The starting design is a 63-residue minibinder with three helices, set against a VOC family protein from Bacteroidota.

Target sequence: MEIKMVLLPIVTDDFENTVVFYKKITGKDVSLSAAHDGYQLNLVDHFVILGAVDGPEALEIPSLVNAIFVVDDLEAFWKILEKASKRIIIPVNRVSTGIRFIVEQKDGKVIEYLQLNDN

Starting binder: VNVSLFLDLLFDNADDDDDETAEERFNKALKKFEKRQGTVSSRVRKLLLIAAAIFNWFGGDDQ

The predicted pose of the binder on its target:
Amino acid sequence: MEIKMVLLPIVTDDFENTVVFYKKITGKDVSLSAAHDGYQLNLVDHFVILGAVDGPEALEIPSLVNAIFVVDDLEAFWKILEKASKRIIIPVNRVSTGIRFIVEQKDGKVIEYLQLNDN
Amino acid sequence: VNVSLFLDLLFDNADDDDDETAEERFNKALKKFEKRQGTVSSRVRKLLLIAAAIFNWFGGDDQ
């Protein structure tokens, strides 16, 4: 079992300046951009810069997640975290891109564990 | 790469078939996206998966 990728959400009410800042400190360009359902996203290196078109209230829920761990074997991680977590925020469920769960760990960090439907 | 169109194709499908698996839904959206934007590389395909996974968590179903 392996954590293949770590993505760090950077939730911001100043999307454009935040993107400029992360491009500067990483030396990387935006590798992915998206806008959907009132959210804007730019991926810079490992940082998911996330803004809301509709105002700052939409950012409260995204601000709860500290990181997204993309993993190779979600079930192996779930067997550990089901018992080891402080609380289970979202139990294992299937989404259009894979299978995931979200927990608050005993260290206080809220982490989404995600296995992608990729090959 | 800008993937907003793909997210629209994936999440805004009014003709959702309840019998579809998540993977089938992804592949249908990918075929529609490729018809309009051209065949995607394996790198871009991975980015599409990541973007869709992020928006599944933050938005589309709970707004």
């Amino acid at each position: 079992m392996e954590i293949k990728m770590v993505l760090l959400p950077i939730v911001t009410d100043d999307f454009e300046n935040t993107v400029v800042f992360y491009k500067k400190i990483t030396g990387k360009d935006v590798s992915l951009s998206a806008a959907h359902d009132g959210y804007q996203l730019n991926l810079v290196d490992h940082f998911v810069i996330l803004g809301a078109v509709d105002g700052p209230e939409a950012l409260e829920i995204p601000s709860l997640v500290n990181a997204i761990f993309v993993v190779d074997d979600l079930e192996a991680f779930w067997k550990i975290l089901e018992k080891a977590s402080k609380r289970i925020i979202i139990p294992v469920n299937r989404v259009s891109t894979g299978i995931r769960f979200i927990v608050e760990q005993k260290d206080g960090k809220v982490i989404e564990y995600l296995q992608l439907n990729d090959n | 790469v800008n993937v907003s169109l793909f997210l629209d194709l994936l999440f805004d499908n009014a003709d959702d078939d309840d019998d579809e698996t998540a993977e089938e839904r992804f592949n249908k959206a990918l075929k529609k996206f490729e018809k309009r934007q051209g065949t995607v590389s394996s790198r871009v395909r991975k980015l599409l998966l990541i973007a869709a996974a992020i928006f599944n968590w933050f938005g589309g179903d709970d707004q």

None of these binders has been made or tested, so all structures and binding effects are computed predictions.

The binder's N-terminus pairs with a target strand at S31 and S33, and helix 1 gathers around target H36. Helix 3 supplies most of the hydrophobic contact, covering target strand residues such as L32, Y39, L41 and V48. Helices 2 and 3 also meet the target's S96–T97 loop. Each trial makes replacements in the parent, the best design so far.

## Trial 1

How does A22P/R45Y change binding to the target?

Prediction: It boosts binding. In helix 2, A22 meets only target S96, whereas proline also reaches R94 and V95. In helix 3, R45 has no lasting partner, but tyrosine rests against target N119. Either ring could account for the gain, and both pass into the new parent.

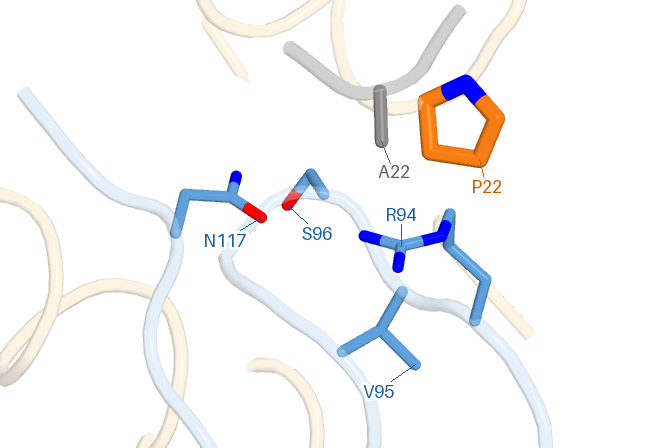
A22P beside target R94, V95 and S96, with the old side chain gray, the new one orange and target residues blue. Here and below, any dashes link polar atoms that lie close in one sampled model; the description keeps to bonds found in a majority of the models.

## Trial 2

Suppose E23M/F26L/L47M is introduced. What happens to binding?

Prediction: Probably little change. M23 settles against target N117, which glutamate only grazes, position 26 remains marginal, and M47 keeps leucine's contact with target L32. Packing gained elsewhere may offset the loss of V1's strand pairing. The parent stays.

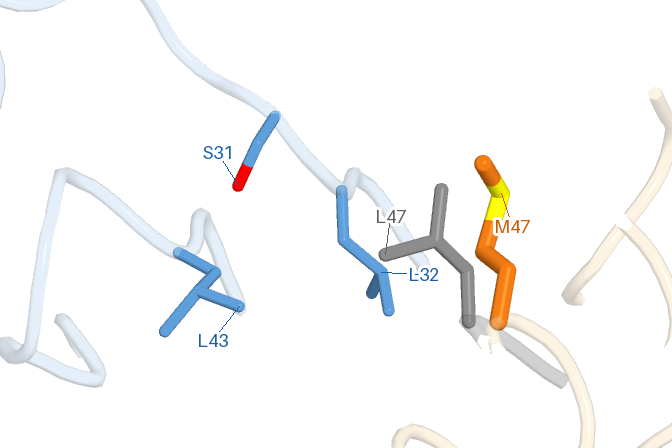
L47M near target S31, L32 and L43.

## Trial 3

Consider F11Y/A51V. Does it raise, lower or preserve binding?

Prediction: Preserves it. Binder position 11 still lays an aromatic ring against target H36, and position 51 still meets target L32. Both sites seem to accept slight enlargement, but neither replacement is kept.

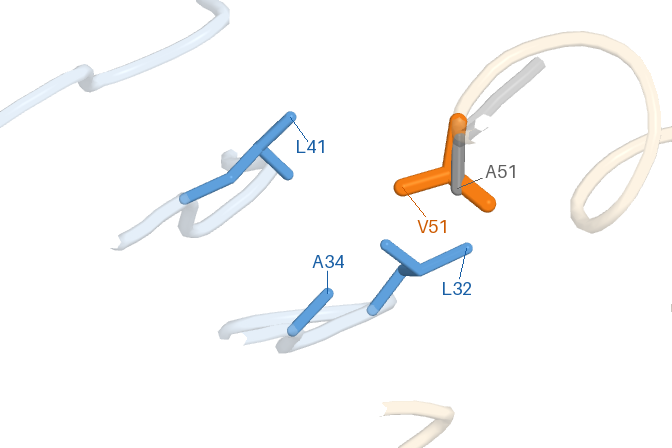
A51V beside target L32, A34 and L41.

## Trial 4

If I54F/F55L goes into the binder, is the complex more or less stable?

Prediction: Less stable. The parent's I54 sits on target L41 and V48, while F55 spans target A34, H36, Y39 and L41. The variant cannot be placed reliably, so crowding at 54 and lost aromatic coverage at 55 are only possible causes.

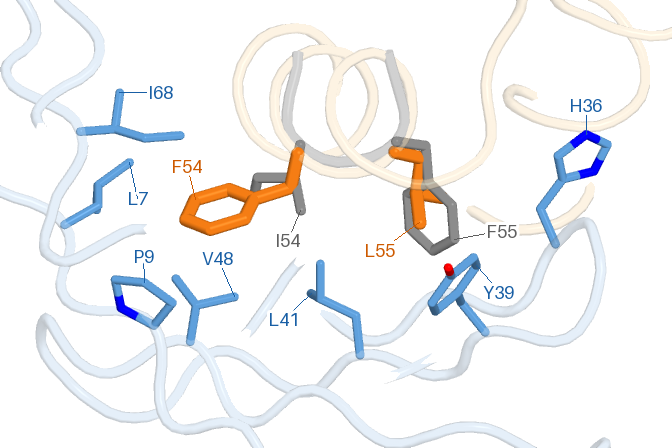
I54F/F55L among target H36, Y39, L41 and V48.

## Trial 5

What does F26Y/R43H do to binding?

Prediction: It erodes binding. In the parent, F26 brushes target S96 and T97, and R43 brushes target S31. Such light contacts do not explain the loss, and the variant's position is uncertain.

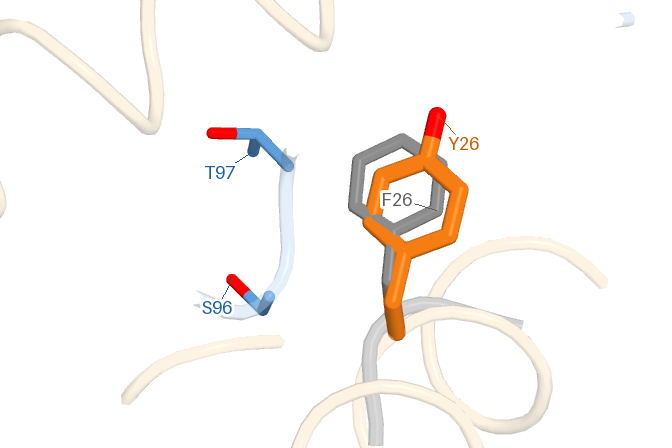
F26Y beside target S96 and T97.

## Trial 6

Suppose the binder takes E23R alone. How does binding respond?

Prediction: It likely stays much the same. Arginine lies more fully against target N117 than glutamate does, while binder N56 loses its hydrogen bond to target S96. The charge reversal brings no clear benefit, and the parent stands.

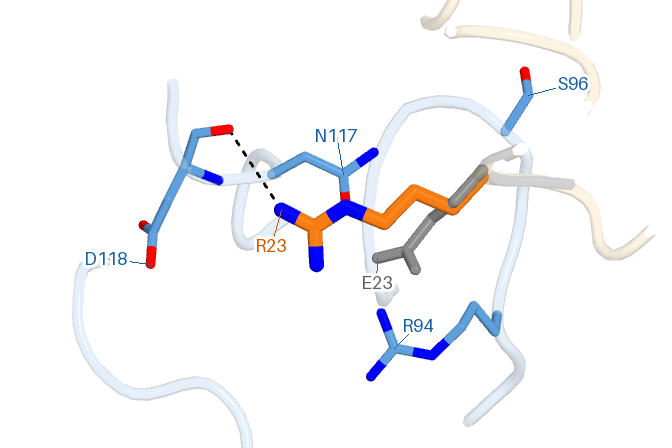
E23R near target R94, S96, N117 and D118.

## Trial 7

Does A52G raise, lower or preserve binding?

Prediction: Raises it. Alanine and glycine alike only skim target T97 from helix 3. Elsewhere, F26 gains packing on target T97, V3 on target A34, and Y45 hydrogen-bonds to the backbone of target D118, although the N-terminal strand pairing is lost. Removing the methyl may let neighbouring side chains settle closer. G52 joins the parent.

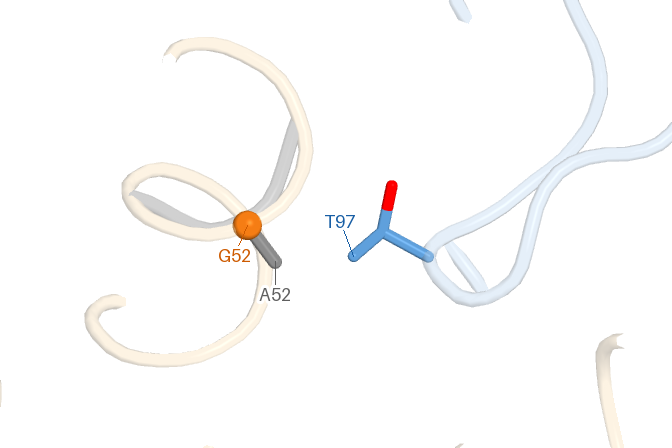
A52G beside target T97.

## Trial 8

With D8R/P22R/A51L, is the complex more or less stable?

Prediction: Much less stable, with no dependable arrangement. The parent's D8 hydrogen-bonds to target H36, P22 meets target R94 and V95, and A51 faces target L32. Arginines could break that bond and repel R94, and leucine may be too bulky, but the effects cannot be separated.

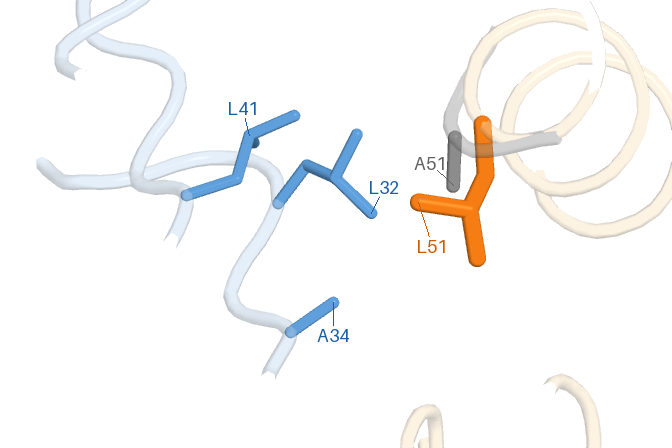
A51L near target L32, A34 and L41, with the variant overlaid on the parent's pose.

## Trial 9

How does K46L/A51F/N56H affect binding?

Prediction: It erodes binding sharply. In the parent's helix 3, K46 lies on target M5, A51 on target L32, and N56 grazes target V95 and R100. No clear binding mode emerges. One plausible cause is that position 51 has room for valine but not for a phenyl ring.

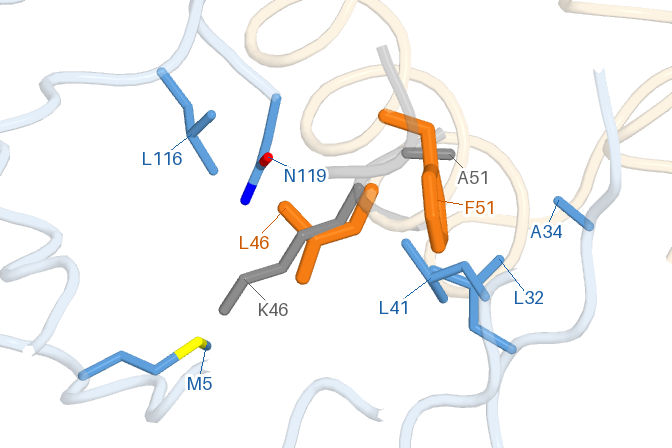
K46L/A51F near target M5, L32 and L41, with the variant overlaid on the parent's pose.

## Trial 10

Suppose L7A/F58W is introduced. What becomes of binding?

Prediction: It probably weakens greatly. Binder L7 covers target H36, and F58 fits among target Y39, L59 and P62. Alanine may give up the first contact while tryptophan overfills the second site, though the variant's geometry is too uncertain to tell.

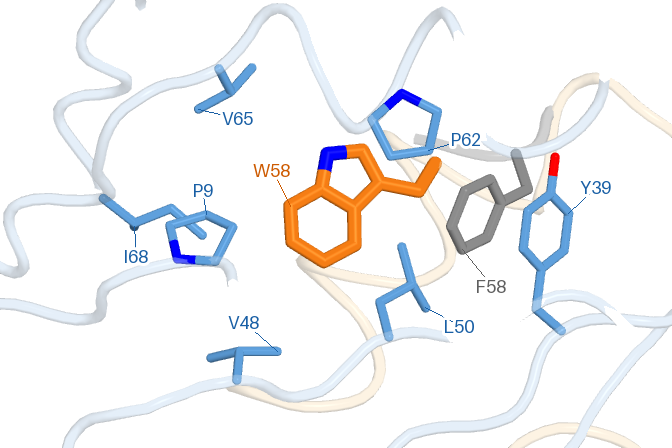
F58W among target Y39, L50 and P62.

## Trial 11

Consider F26A/I50A/D62A. Is binding raised, lowered or preserved?

Prediction: Lowered greatly, with no trustworthy placement. The parent's F26 rests on target S96 and T97 and its I50 on target M5, while D62 has no consistent partner. Stripping away the large hydrophobic side chains plausibly leaves gaps at the interface.

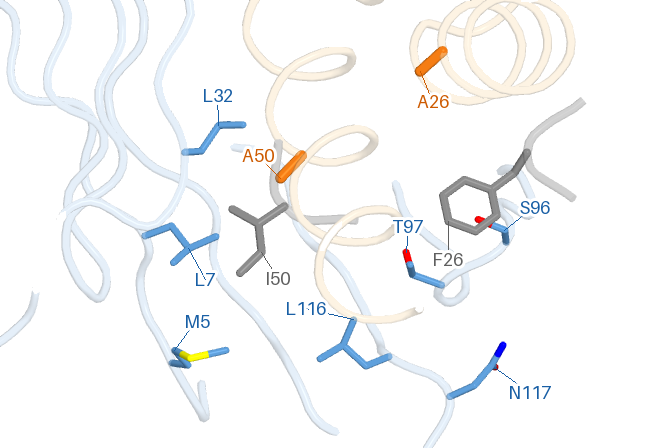
I50A/F26A near target M5, L7, S96 and T97.

## Trial 12

If the binder carries L47Y/F58L, does the complex gain or lose stability?

Prediction: It loses stability. Y47 keeps target L32 and adds S31 and L43. L58 keeps target Y39 and P62 but trades L59 for L50. Binder I54 and W57 also lose some packing, so the broader reach at 47 may come with a poorer fit farther along helix 3.

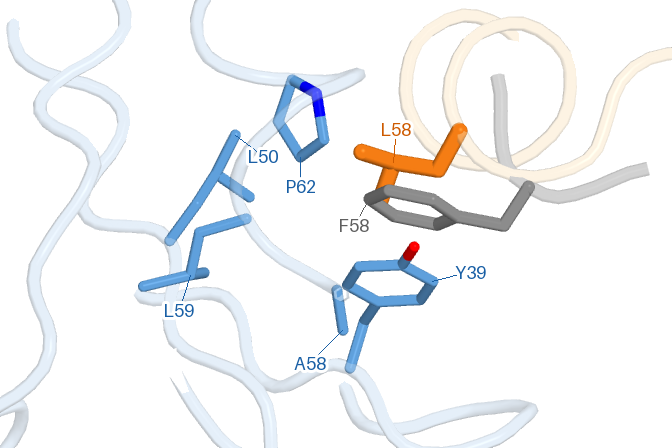
F58L among target Y39, L50, L59 and P62.

## Trial 13

How does Y45M/D61M change binding?

Prediction: It erodes binding severely. The parent's Y45 hydrogen-bonds to the backbone of target D118, and D61, in the tail, hydrogen-bonds to target S96. The methionines merely brush target N119 and I90, respectively. Losing these polar attachments to the target's loops likely contributes.

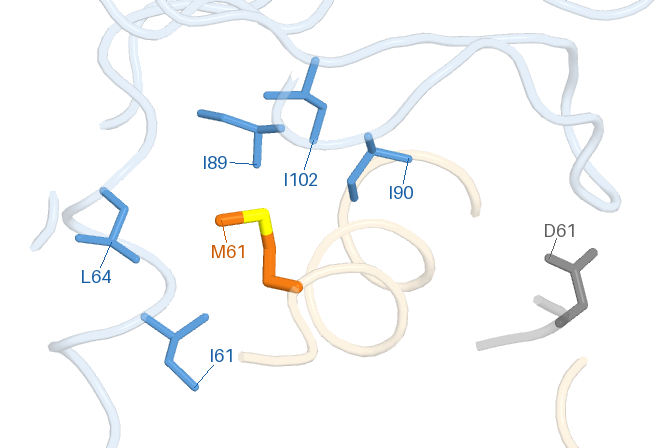
D61M near target I89, I90 and I102, with the parent overlaid on the new pose.

## Trial 14

Suppose P22M/K46Y/F58H is made. What happens to binding?

Prediction: It likely becomes far weaker. The replacements alter the parent's packing at target R94 and V95, at M5, and at Y39, L59 and P62, respectively. Histidine may be too polar for that last patch, but without a reliable structure the cause stays open.

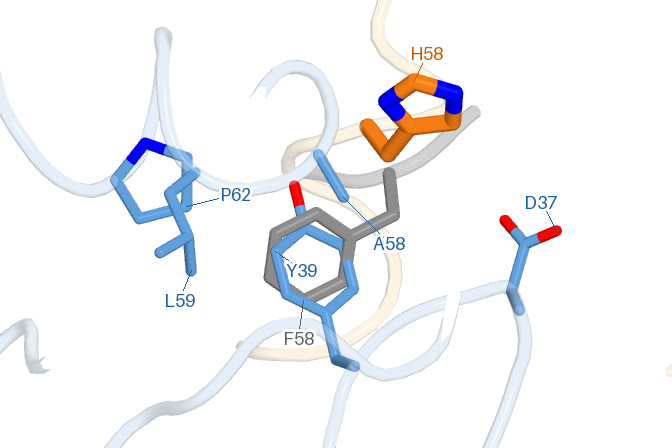
F58H beside target Y39, L59 and P62.

## Trial 15

Does D18K raise, lower or preserve binding?

Prediction: Preserves it. Neither aspartate nor lysine in this binder loop holds a contact with the target, which may be why the charge matters little. V1's strand pairing returns without a clear benefit, and the parent is retained.

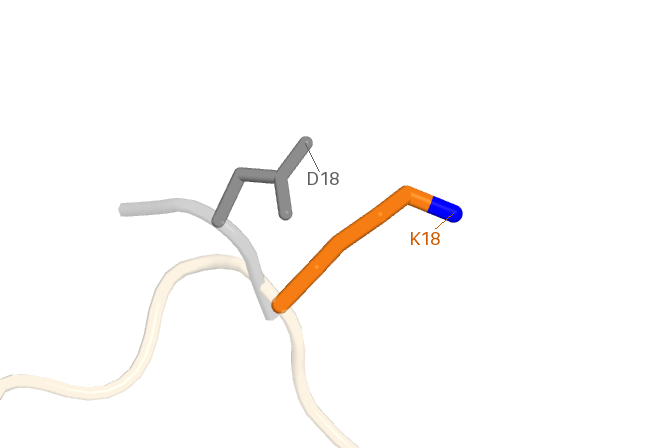
D18K, with no target residue near enough to draw.

## Trial 16

If L7S/F58L goes in, is the complex more or less stable?

Prediction: Far less stable, with its geometry unresolved. The replacements shrink the side chains that cover target H36 and the Y39, L59 and P62 patch. The loss exceeds that of L47Y/F58L, suggesting that binder L7 matters, although no trial isolates it.

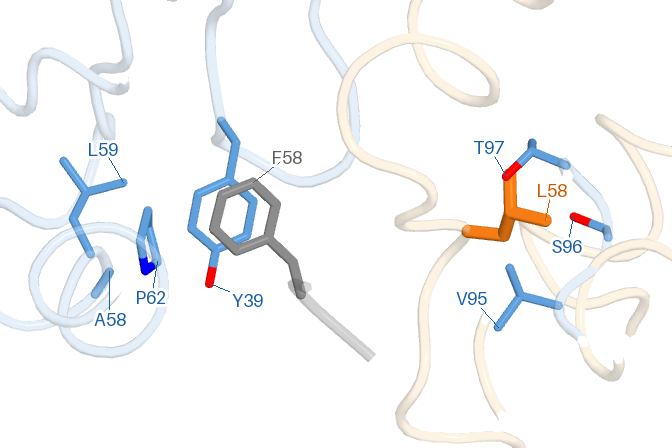
F58L near target Y39, L59 and P62, with the variant overlaid on the parent's pose.

## Trial 17

What does N2D do to binding?

Prediction: It leaves binding about as is. Aspartate touches target S33, where the parent's asparagine has no regular contact, and the N-terminal strand pairing returns as V3 leaves target A34. These shifts appear to add little, and the replacement is not kept.

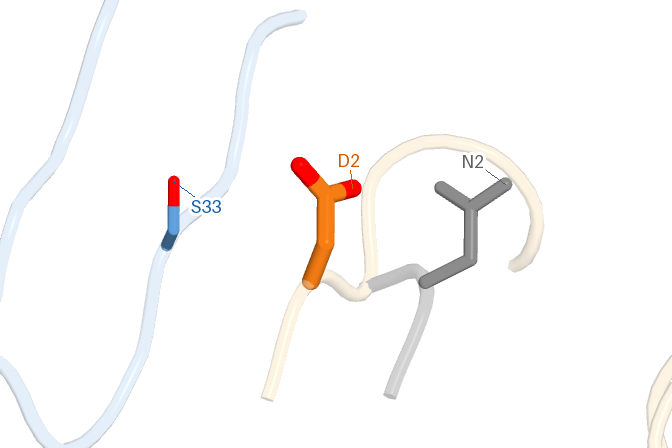
N2D beside target S33, with the parent overlaid on the new pose.

## Trial 18

Suppose E23R/A53S/I54V is introduced. How does binding fare?

Prediction: It likely improves. Unlike the parent's E23, R23 lies along target N117 and hydrogen-bonds to the backbone of D118. S53 turns alanine's glancing contact with target T97 into a hydrogen bond, and V54 retains isoleucine's contacts with target L41, V48 and L50. The new polar bonds may explain the gain, but E23R alone is neutral in an earlier parent, and no single replacement can be credited. All three are kept.

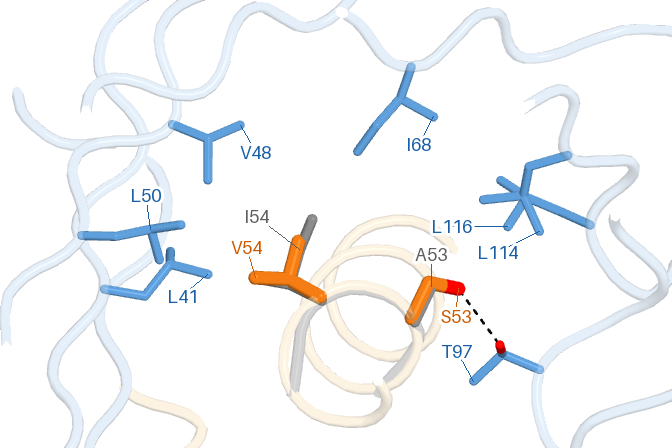
I54V/A53S near target L41, V48, L50 and T97.

## What the target wants

The best design carries A22P/E23R/R45Y/A52G/A53S/I54V. It is predicted to bind far better than the start, through a confidently modelled interface.

Final binder: VNVSLFLDLLFDNADDDDDETPRERFNKALKKFEKRQGTVSSRVYKLLLIAGSVFNWFGGDDQ

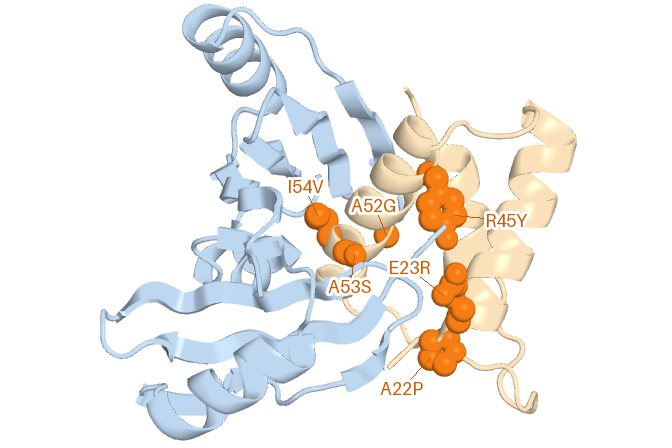
The whole final complex, with the target pale blue, the binder pale orange and side chains changed from the start as orange spheres.

The predictions favor a closely fitted hydrophobic face on helix 3. This means a branched aliphatic residue at 54, phenylalanines at 55 and 58 around target Y39, and a small residue at 51 against target L32. Binder L49, I50 and W57 extend that face, with W57 also hydrogen-bonding to target E112. On helix 1, the favored arrangement surrounds target H36 with leucine at 7, aspartate at 8 and an aromatic ring at 11.

At the target's loops, the predictions favor packing mixed with hydrogen bonds. Binder P22, F26, S53 and a tail aspartate (D62 in the final model, D61 in its parent) meet target R94 to T97, with glycine preferred to alanine at binder position 52. Binder R23 and Y45 meet target N117 to N119.

The changes to avoid, judging from combined replacements, are large side chains at 51 or 54, trimming at 7, 50 or 55, exchanging F58, and removing the polar groups that reach the target's loops.